A phenylalanine, set among small side chains on a β-sheet, marked the middle of the binding site on holo-[acyl-carrier-protein] synthase from Burkholderia pseudomallei. A 63-residue minibinder laid two helices across this sheet. All structures and outcomes here were computed, and none was tested by experiment.

Target sequence: MAIYGIGTDLAQVSRIAAVLERTGGRFAEKVLGPDELRVFHARRARSEARGIAFLATRFSAKEAFSKAIGLGMHWPMTWRALQTLNRPSGEPYVVASGELAAWLDARGITARVTVSDERDYAVTFVVAEAPDHVAAARSGAAS

Starting binder: NKKEKRKIIRKEFQKILKESPKEFLKEVKKNPNLTEKEVKELQKKVEKKAVKKMKKVSKRFSQ

In silico complex, binder last:
């Protein structure tokens, strides 16, 4: 296993709040997968700030992941196809679905995520790993 | 053995992965007037640094 790619993203919480308000909540529905959306609503019900912070972390994680795997937001990478969930311990992990999951499995790509957030910002980091020959083909051979 | 080396490498990667977002956030907070372009440049610098650290870890166990 070797590093396939790495990505990071920074999301300003106030910008996420503004987009959510401006779209009447539709931004969350377009970005979050079904499990993430359920958690978003639960957190938002406890406090608006907690909901918005959660949304910022998940938006950031999708951006960082898209960079790590080299696709950006192009097929099979879509906003809702990648979810970041938490284990009971609180540790974040990523789950891919549909065509994105198939694309990753075909290449043996696995990924890990970390999230660091404070009042004003959410920052995520994603490392993708793959078999040596797969990682070498990405990094060394544009040909 | 190779299985144990891989486990150590994964632990070192996790350490780098946890530290890098904190470094990025610290730099952004130090310079609150950064433009969007400057944030992207800082982001790339942090990514490059993390990749360099991870490559160094991998090289240490390649023999």
């Amino acid at each position: 296993m070797a590093i396939y790619g790495i990505g990071t993203d920074l999301a300003q919480v106030s910008r996420i709040a503004a987009v959510l308000e401006r779209t009447g909540g539709r931004f969350a529905e377009k970005v979050l997968g079904p499990d993430e959306l359920r958690v978003f609503h639960a957190r938002r019900a406890r406090s608006e700030a907690r909901g918005i912070a959660f949304l910022a972390t998940r938006f950031s994680a999708k951006e960082a992941f898209s960079k790590a795997i080299g696709l950006g937001m192009h097929w099979p990478m879509t906003w809702r196809a990648l979810q970041t969930l938490n284990r009971p311990s609180g540790e974040p992990y990523v789950v891919a679905s549909g065509e994105l999951a198939a694309w990753l499995d075909a290449r043996g790509i696995t990924a890990r995520v970390t999230v660091s957030d404070e009042r004003d910002y959410a920052v995520t980091f994603v490392v993708a790993e793959a078999p040596d020959h797969v990682a070498a083909a990405r990094s060394g051979a544009a040909s | 053995n190779k299985k144990e080396k891989r486990k150590i490498i994964r632990k070192e990667f996790q350490k780098i992965l946890k530290e890098s977002p904190k470094e990025f956030l610290k730099e952004v907070k130090k310079n609150p007037n950064l433009t969007e372009k400057e944030v992207k440049e800082l982001q790339k610098k942090v990514e490059k640094k993390a990749v360099k650290k991870m490559k160094k870890v991998s090289k240490r166990f390649s023999q």

Each design was made from the reference, meaning the best binder so far, and compared with it.

## Design 1: Q43→M

With Q43→M in the second helix, the binder ranked better and became the reference. Glutamine had hydrogen-bonded to the backbone of target T8. Methionine gave up that bond but packed against target T8, L10, V123 and F125. The gain may have come from this packing, or simply from removing an ill-fitting glutamine.

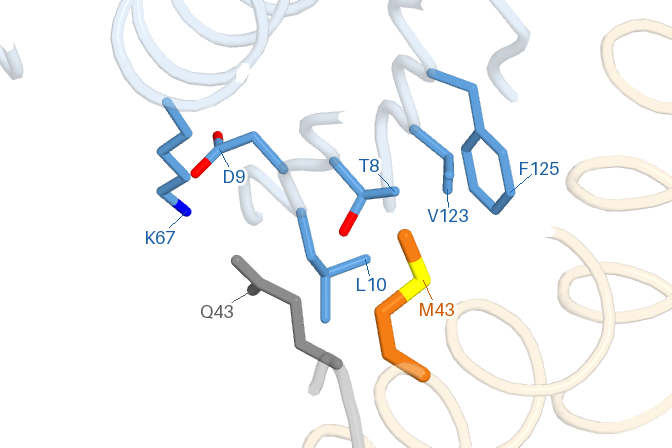
Q43→M, with the old side chain gray, the new one orange, and target residues including T8, L10, V123 and F125 blue. Here and below, any dashes link polar atoms that lie close in one sampled model; the text counts only contacts that most of the models share.

## Design 2: L17→T

The first-helix replacement L17→T scored below the reference and was dropped. Leucine had rested on target R112, T114, F125 and V127, whereas the threonine variant could not be placed reliably. A short, polar side chain was probably a poor match for this patch.

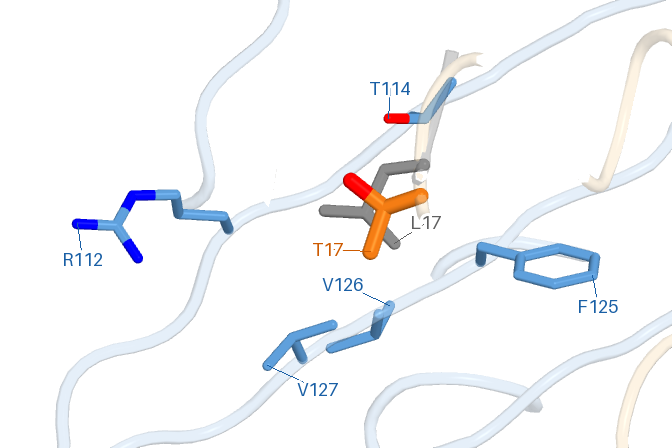
L17→T beside target R112, T114, F125 and V127.

## Design 3: Q14→D

Q14→D, in the first helix, gave a better predicted binder and was kept. Glutamine had only grazed target E91 and R112. Aspartate formed a salt bridge with R112, so charge pairing was the likely benefit.

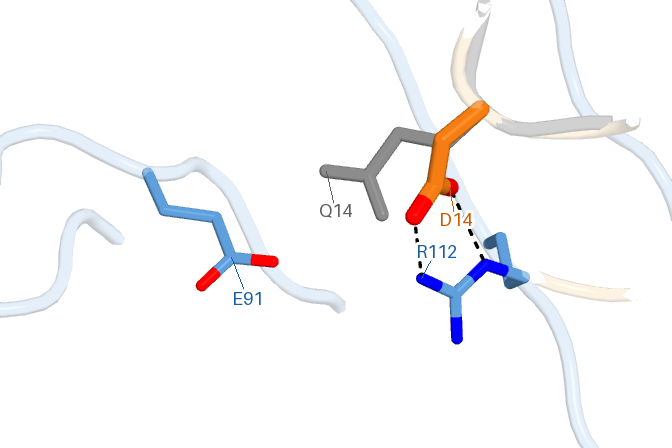
Q14→D with target E91 and R112.

## Design 4: D14→E

Lengthening that side chain with D14→E made the design rank worse, so aspartate stayed. The bridge to target R112 disappeared, and the carboxylate lay near the similarly charged target E91. Acidity apparently helped only when the side chain's length suited its partner.

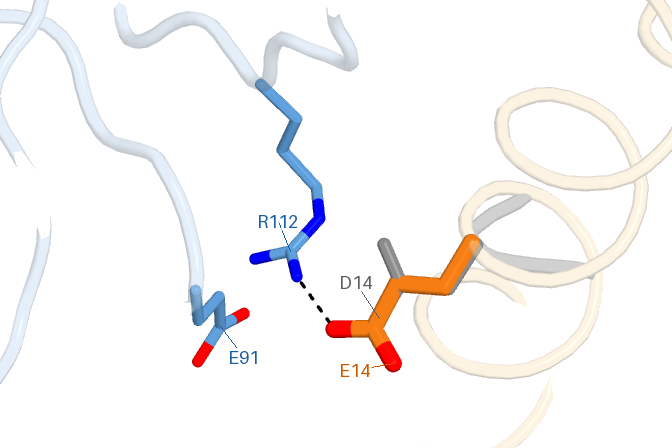
D14→E with target E91 and R112.

## Design 5: L17→V

L17→V scored far below the reference and was discarded. Valine touched target V127 and had a backbone hydrogen bond to T114, but lost leucine's packing on R112, T114 and F125. Being hydrophobic was evidently not enough: valine has less reach, and its β-branching is less suited to a helix.

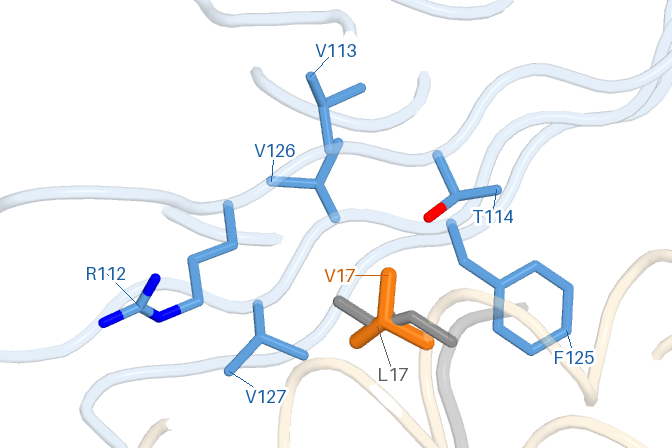
L17→V near target R112, T114, F125 and V127.

## Design 6: E36→D

After E36→D in the second helix, the ranking was essentially unchanged, and the reference kept glutamate. Both acids formed a salt bridge with target R15, suggesting that this pairing tolerated either length.

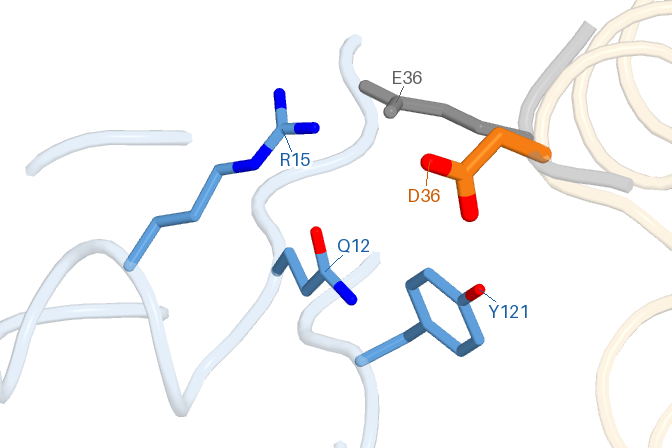
E36→D near target Q12, R15 and Y121.

## Design 7: R10→H

The modelled interface improved greatly with R10→H in the first helix, and this design became the reference. Arginine had paired with target E129 but also placed a positive charge beside target R112. Histidine hydrogen-bonded to E129 and packed against R112. Being mostly neutral, it probably relieved the repulsion while preserving a polar contact.

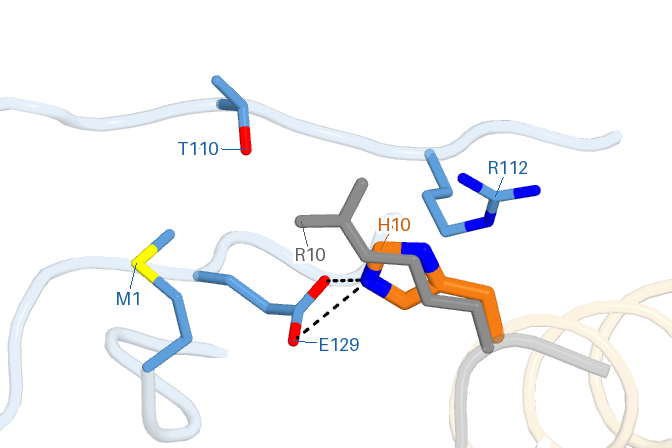
R10→H beside target R112 and E129.

## Design 8: F13→R, D14→Y, L17→V and V28→T

Together, F13→R, D14→Y, L17→V and V28→T ranked far worse, and none was carried forward. In the reference's first helix, F13 had covered target I3, V127 and E129, and D14 had paired with target R112. Binder L17 had lain on target R112, T114 and F125, and binder V28 on target Y121. The variant had no dependable bound structure. L17→V had already been harmful alone, but the shares of the other replacements could not be separated.

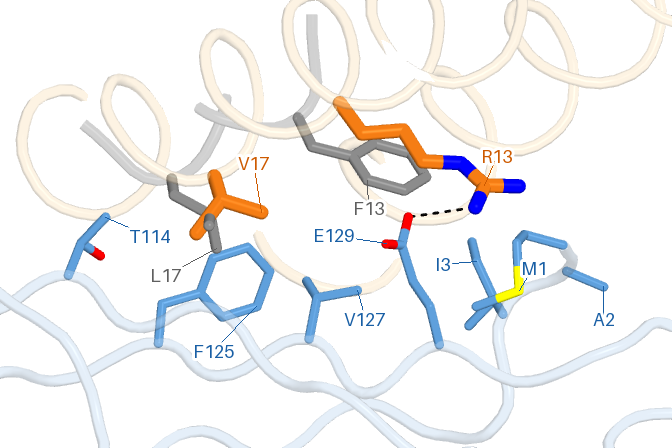
L17→V and F13→R with target I3, T114, F125, V127 and E129.

## Design 9: P21→I

P21→I, in the first helix, produced a poorer predicted binder and was set aside. Isoleucine retained proline's contacts with target T114, V123 and F125 and added T124. However, binder L17 lost its packing on target R112 and T114, so the extra bulk may have displaced a useful neighbour.

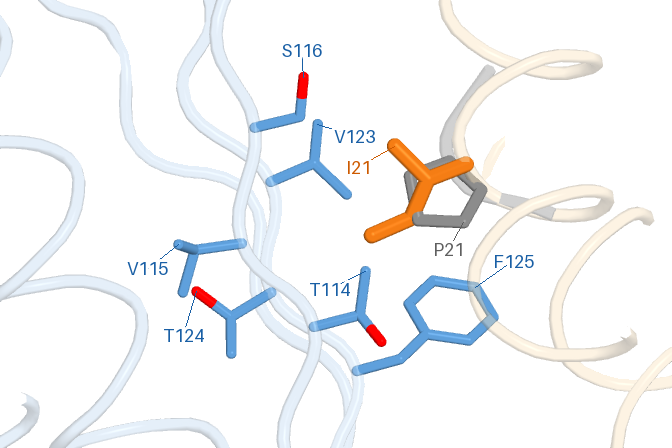
P21→I against target T114, V123, T124 and F125.

## Design 10: R6→M

R6→M, early in the first helix, scored about level with the reference and was not adopted. Either side chain lay against target M1, a contact that seemed indifferent to charge. A new hydrogen bond from binder H10 to target R112 brought no evident advantage.

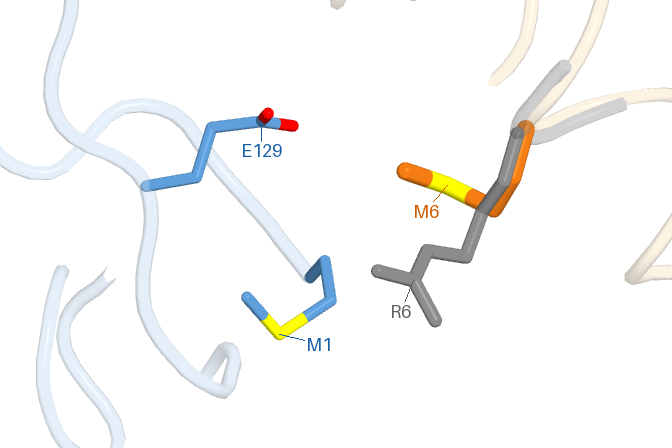
R6→M near target M1 and E129.

## Design 11: P21→N

With P21→N the modelled interface deteriorated sharply, and proline stayed. Asparagine kept the packing partners and added hydrogen bonds to target S116 and the V123 backbone. Meanwhile, binder L25 lost contact with target D117, and binder A50 with target F125. The new bonds may not have repaid the cost of burying an amide and disturbing nearby packing.

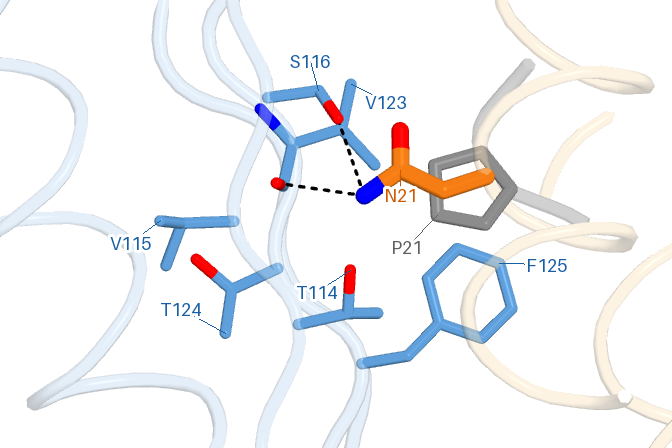
P21→N with target T114, S116, V123 and F125.

## Design 12: F24→I, L25→F, V28→I and V51→L

The combination of F24→I, L25→F, V28→I and V51→L scored above the reference and took its place. In the first helix, position 24 switched from target L10 and V123 to F125. Binder F25 added target Y121 to leucine's contacts with S116, D117, E118 and V123, while position 28 stayed on Y121. In the second helix, L51 reached target I3 as well as I6. The hydrophobic face probably fitted better overall, though no single replacement could be credited.

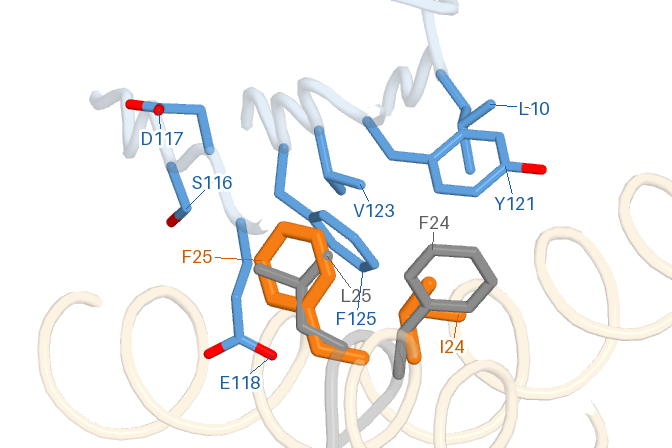
L25→F and F24→I among target L10, E118, Y121, V123 and F125.

## Design 13: S20→I

S20→I, in the first helix, was a far poorer predicted binder and was rejected. Both side chains touched target F125, but with isoleucine present, binder P21 lost its packing on target V123 and F125. A small residue may have been needed to let the helix sit close.

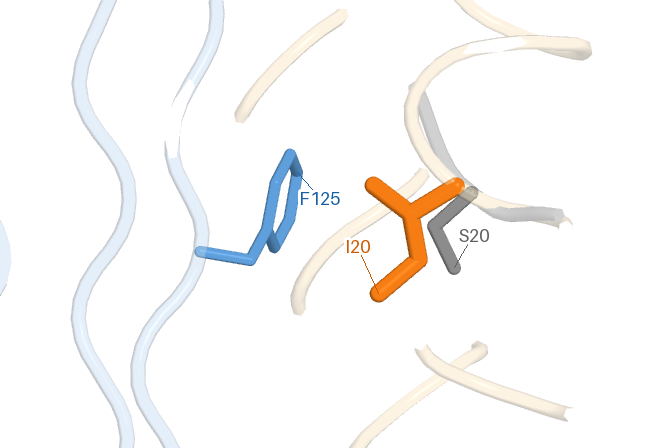
S20→I beside target F125.

## Design 14: L17→F

The design carrying L17→F ranked far worse, leaving leucine in place. The ring kept leucine's partners and added target V126 and V127. Yet binder F13 came off target E129, and binder P21 off target T114 and V123. An oversized side chain seemed to gain its own contacts at its neighbours' expense.

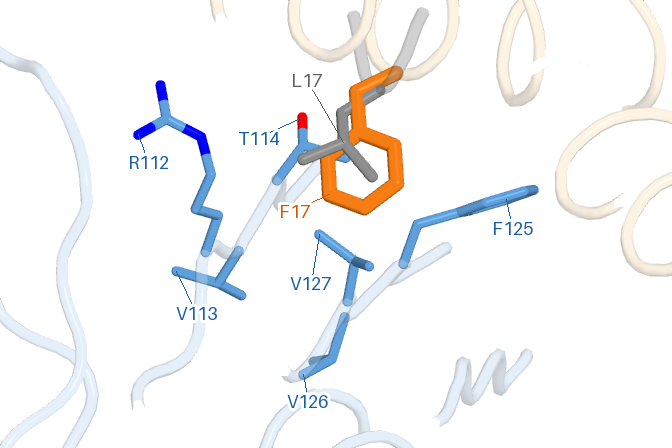
L17→F against target R112, T114, F125, V126 and V127.

## Design 15: M43→S

M43→S made little difference to the ranking, and methionine remained. Its packing on target T8, D9, L10 and V123 gave way to serine's faint contact with T8 and F125. Binder E47 gained a hydrogen bond to the target T8 backbone, which may have compensated. The earlier gain at position 43 may therefore have owed as much to losing glutamine as to adding methionine.

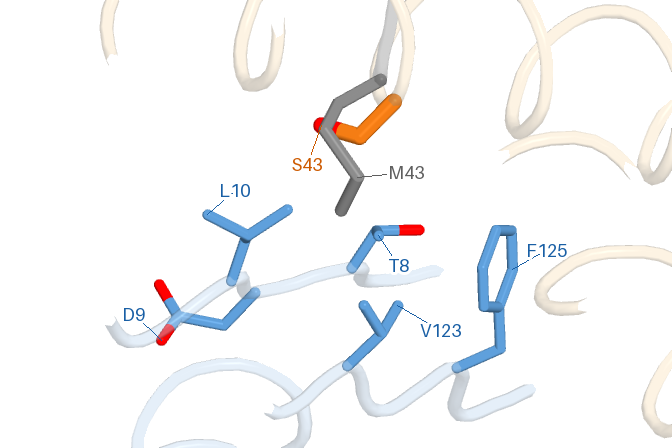
M43→S near target T8, D9, L10, V123 and F125.

## Design 16: F13→H

F13→H scored below the reference and was not kept. Phenylalanine had packed against target I3 and E129, whereas histidine touched only I3. The smaller, more polar ring probably covered this patch less well.

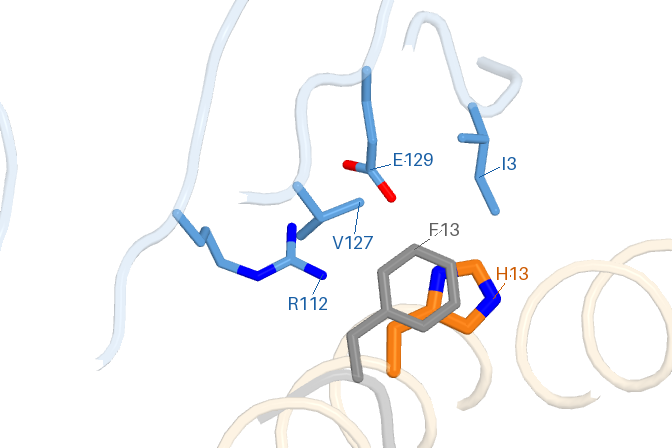
F13→H with target I3, R112, V127 and E129.

## Design 17: F13→Y

With F13→Y the design ranked about the same, so the reference stood. Tyrosine preserved the contacts with target I3 and E129, suggesting that the six-membered ring mattered and the hydroxyl added little.

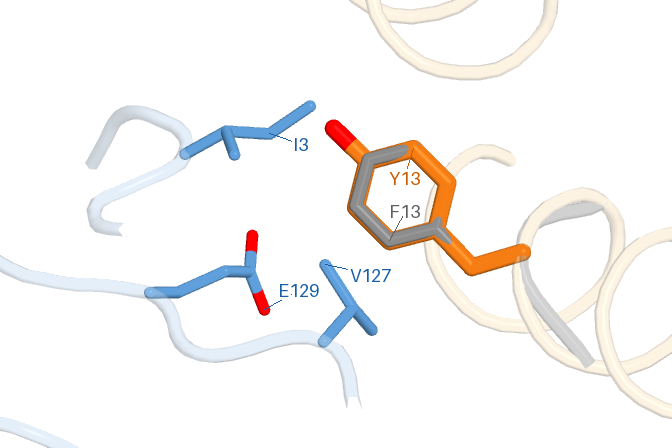
F13→Y with target I3, V127 and E129.

## The final binder

Design 12 was the best overall, ranking far better than the start with a confidently predicted interface. It carried R10→H, Q14→D, F24→I, L25→F, V28→I, Q43→M and V51→L.

Final sequence: NKKEKRKIIHKEFDKILKESPKEIFKEIKKNPNLTEKEVKELMKKVEKKALKKMKKVSKRFSQ

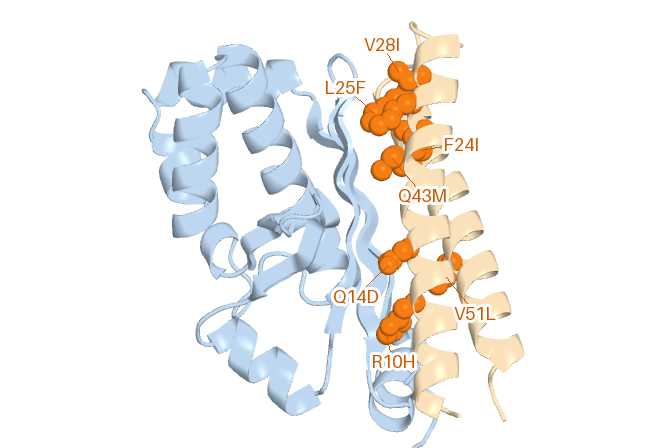
The final complex, with the target pale blue, the binder pale orange, and side chains that differ from the start as orange spheres.

## What the predictions favored

At the centre, around target T114, V123 and F125, the predictions favored a close fit from binder L17, S20 and P21. Leucine outranked both shorter and larger residues, serine outranked isoleucine, and proline outranked isoleucine and asparagine. Near target R112 and E129, the preferred binder residues were histidine at 10, phenylalanine or tyrosine at 13, and aspartate at 14.

Hydrophobic binder residues I24, F25, I28 and L51 were favored as a group, covering target Y121, V123, F125, I3 and I6. Binder positions 6, 36 and 43 accepted alternatives, although glutamine at 43 ranked worse than methionine.

The changes to avoid were a positive charge at binder position 10 beside target R112, a longer acid at 14, a shorter side chain at 17, and added bulk or polarity at the centre, even when the new residue made more contacts of its own.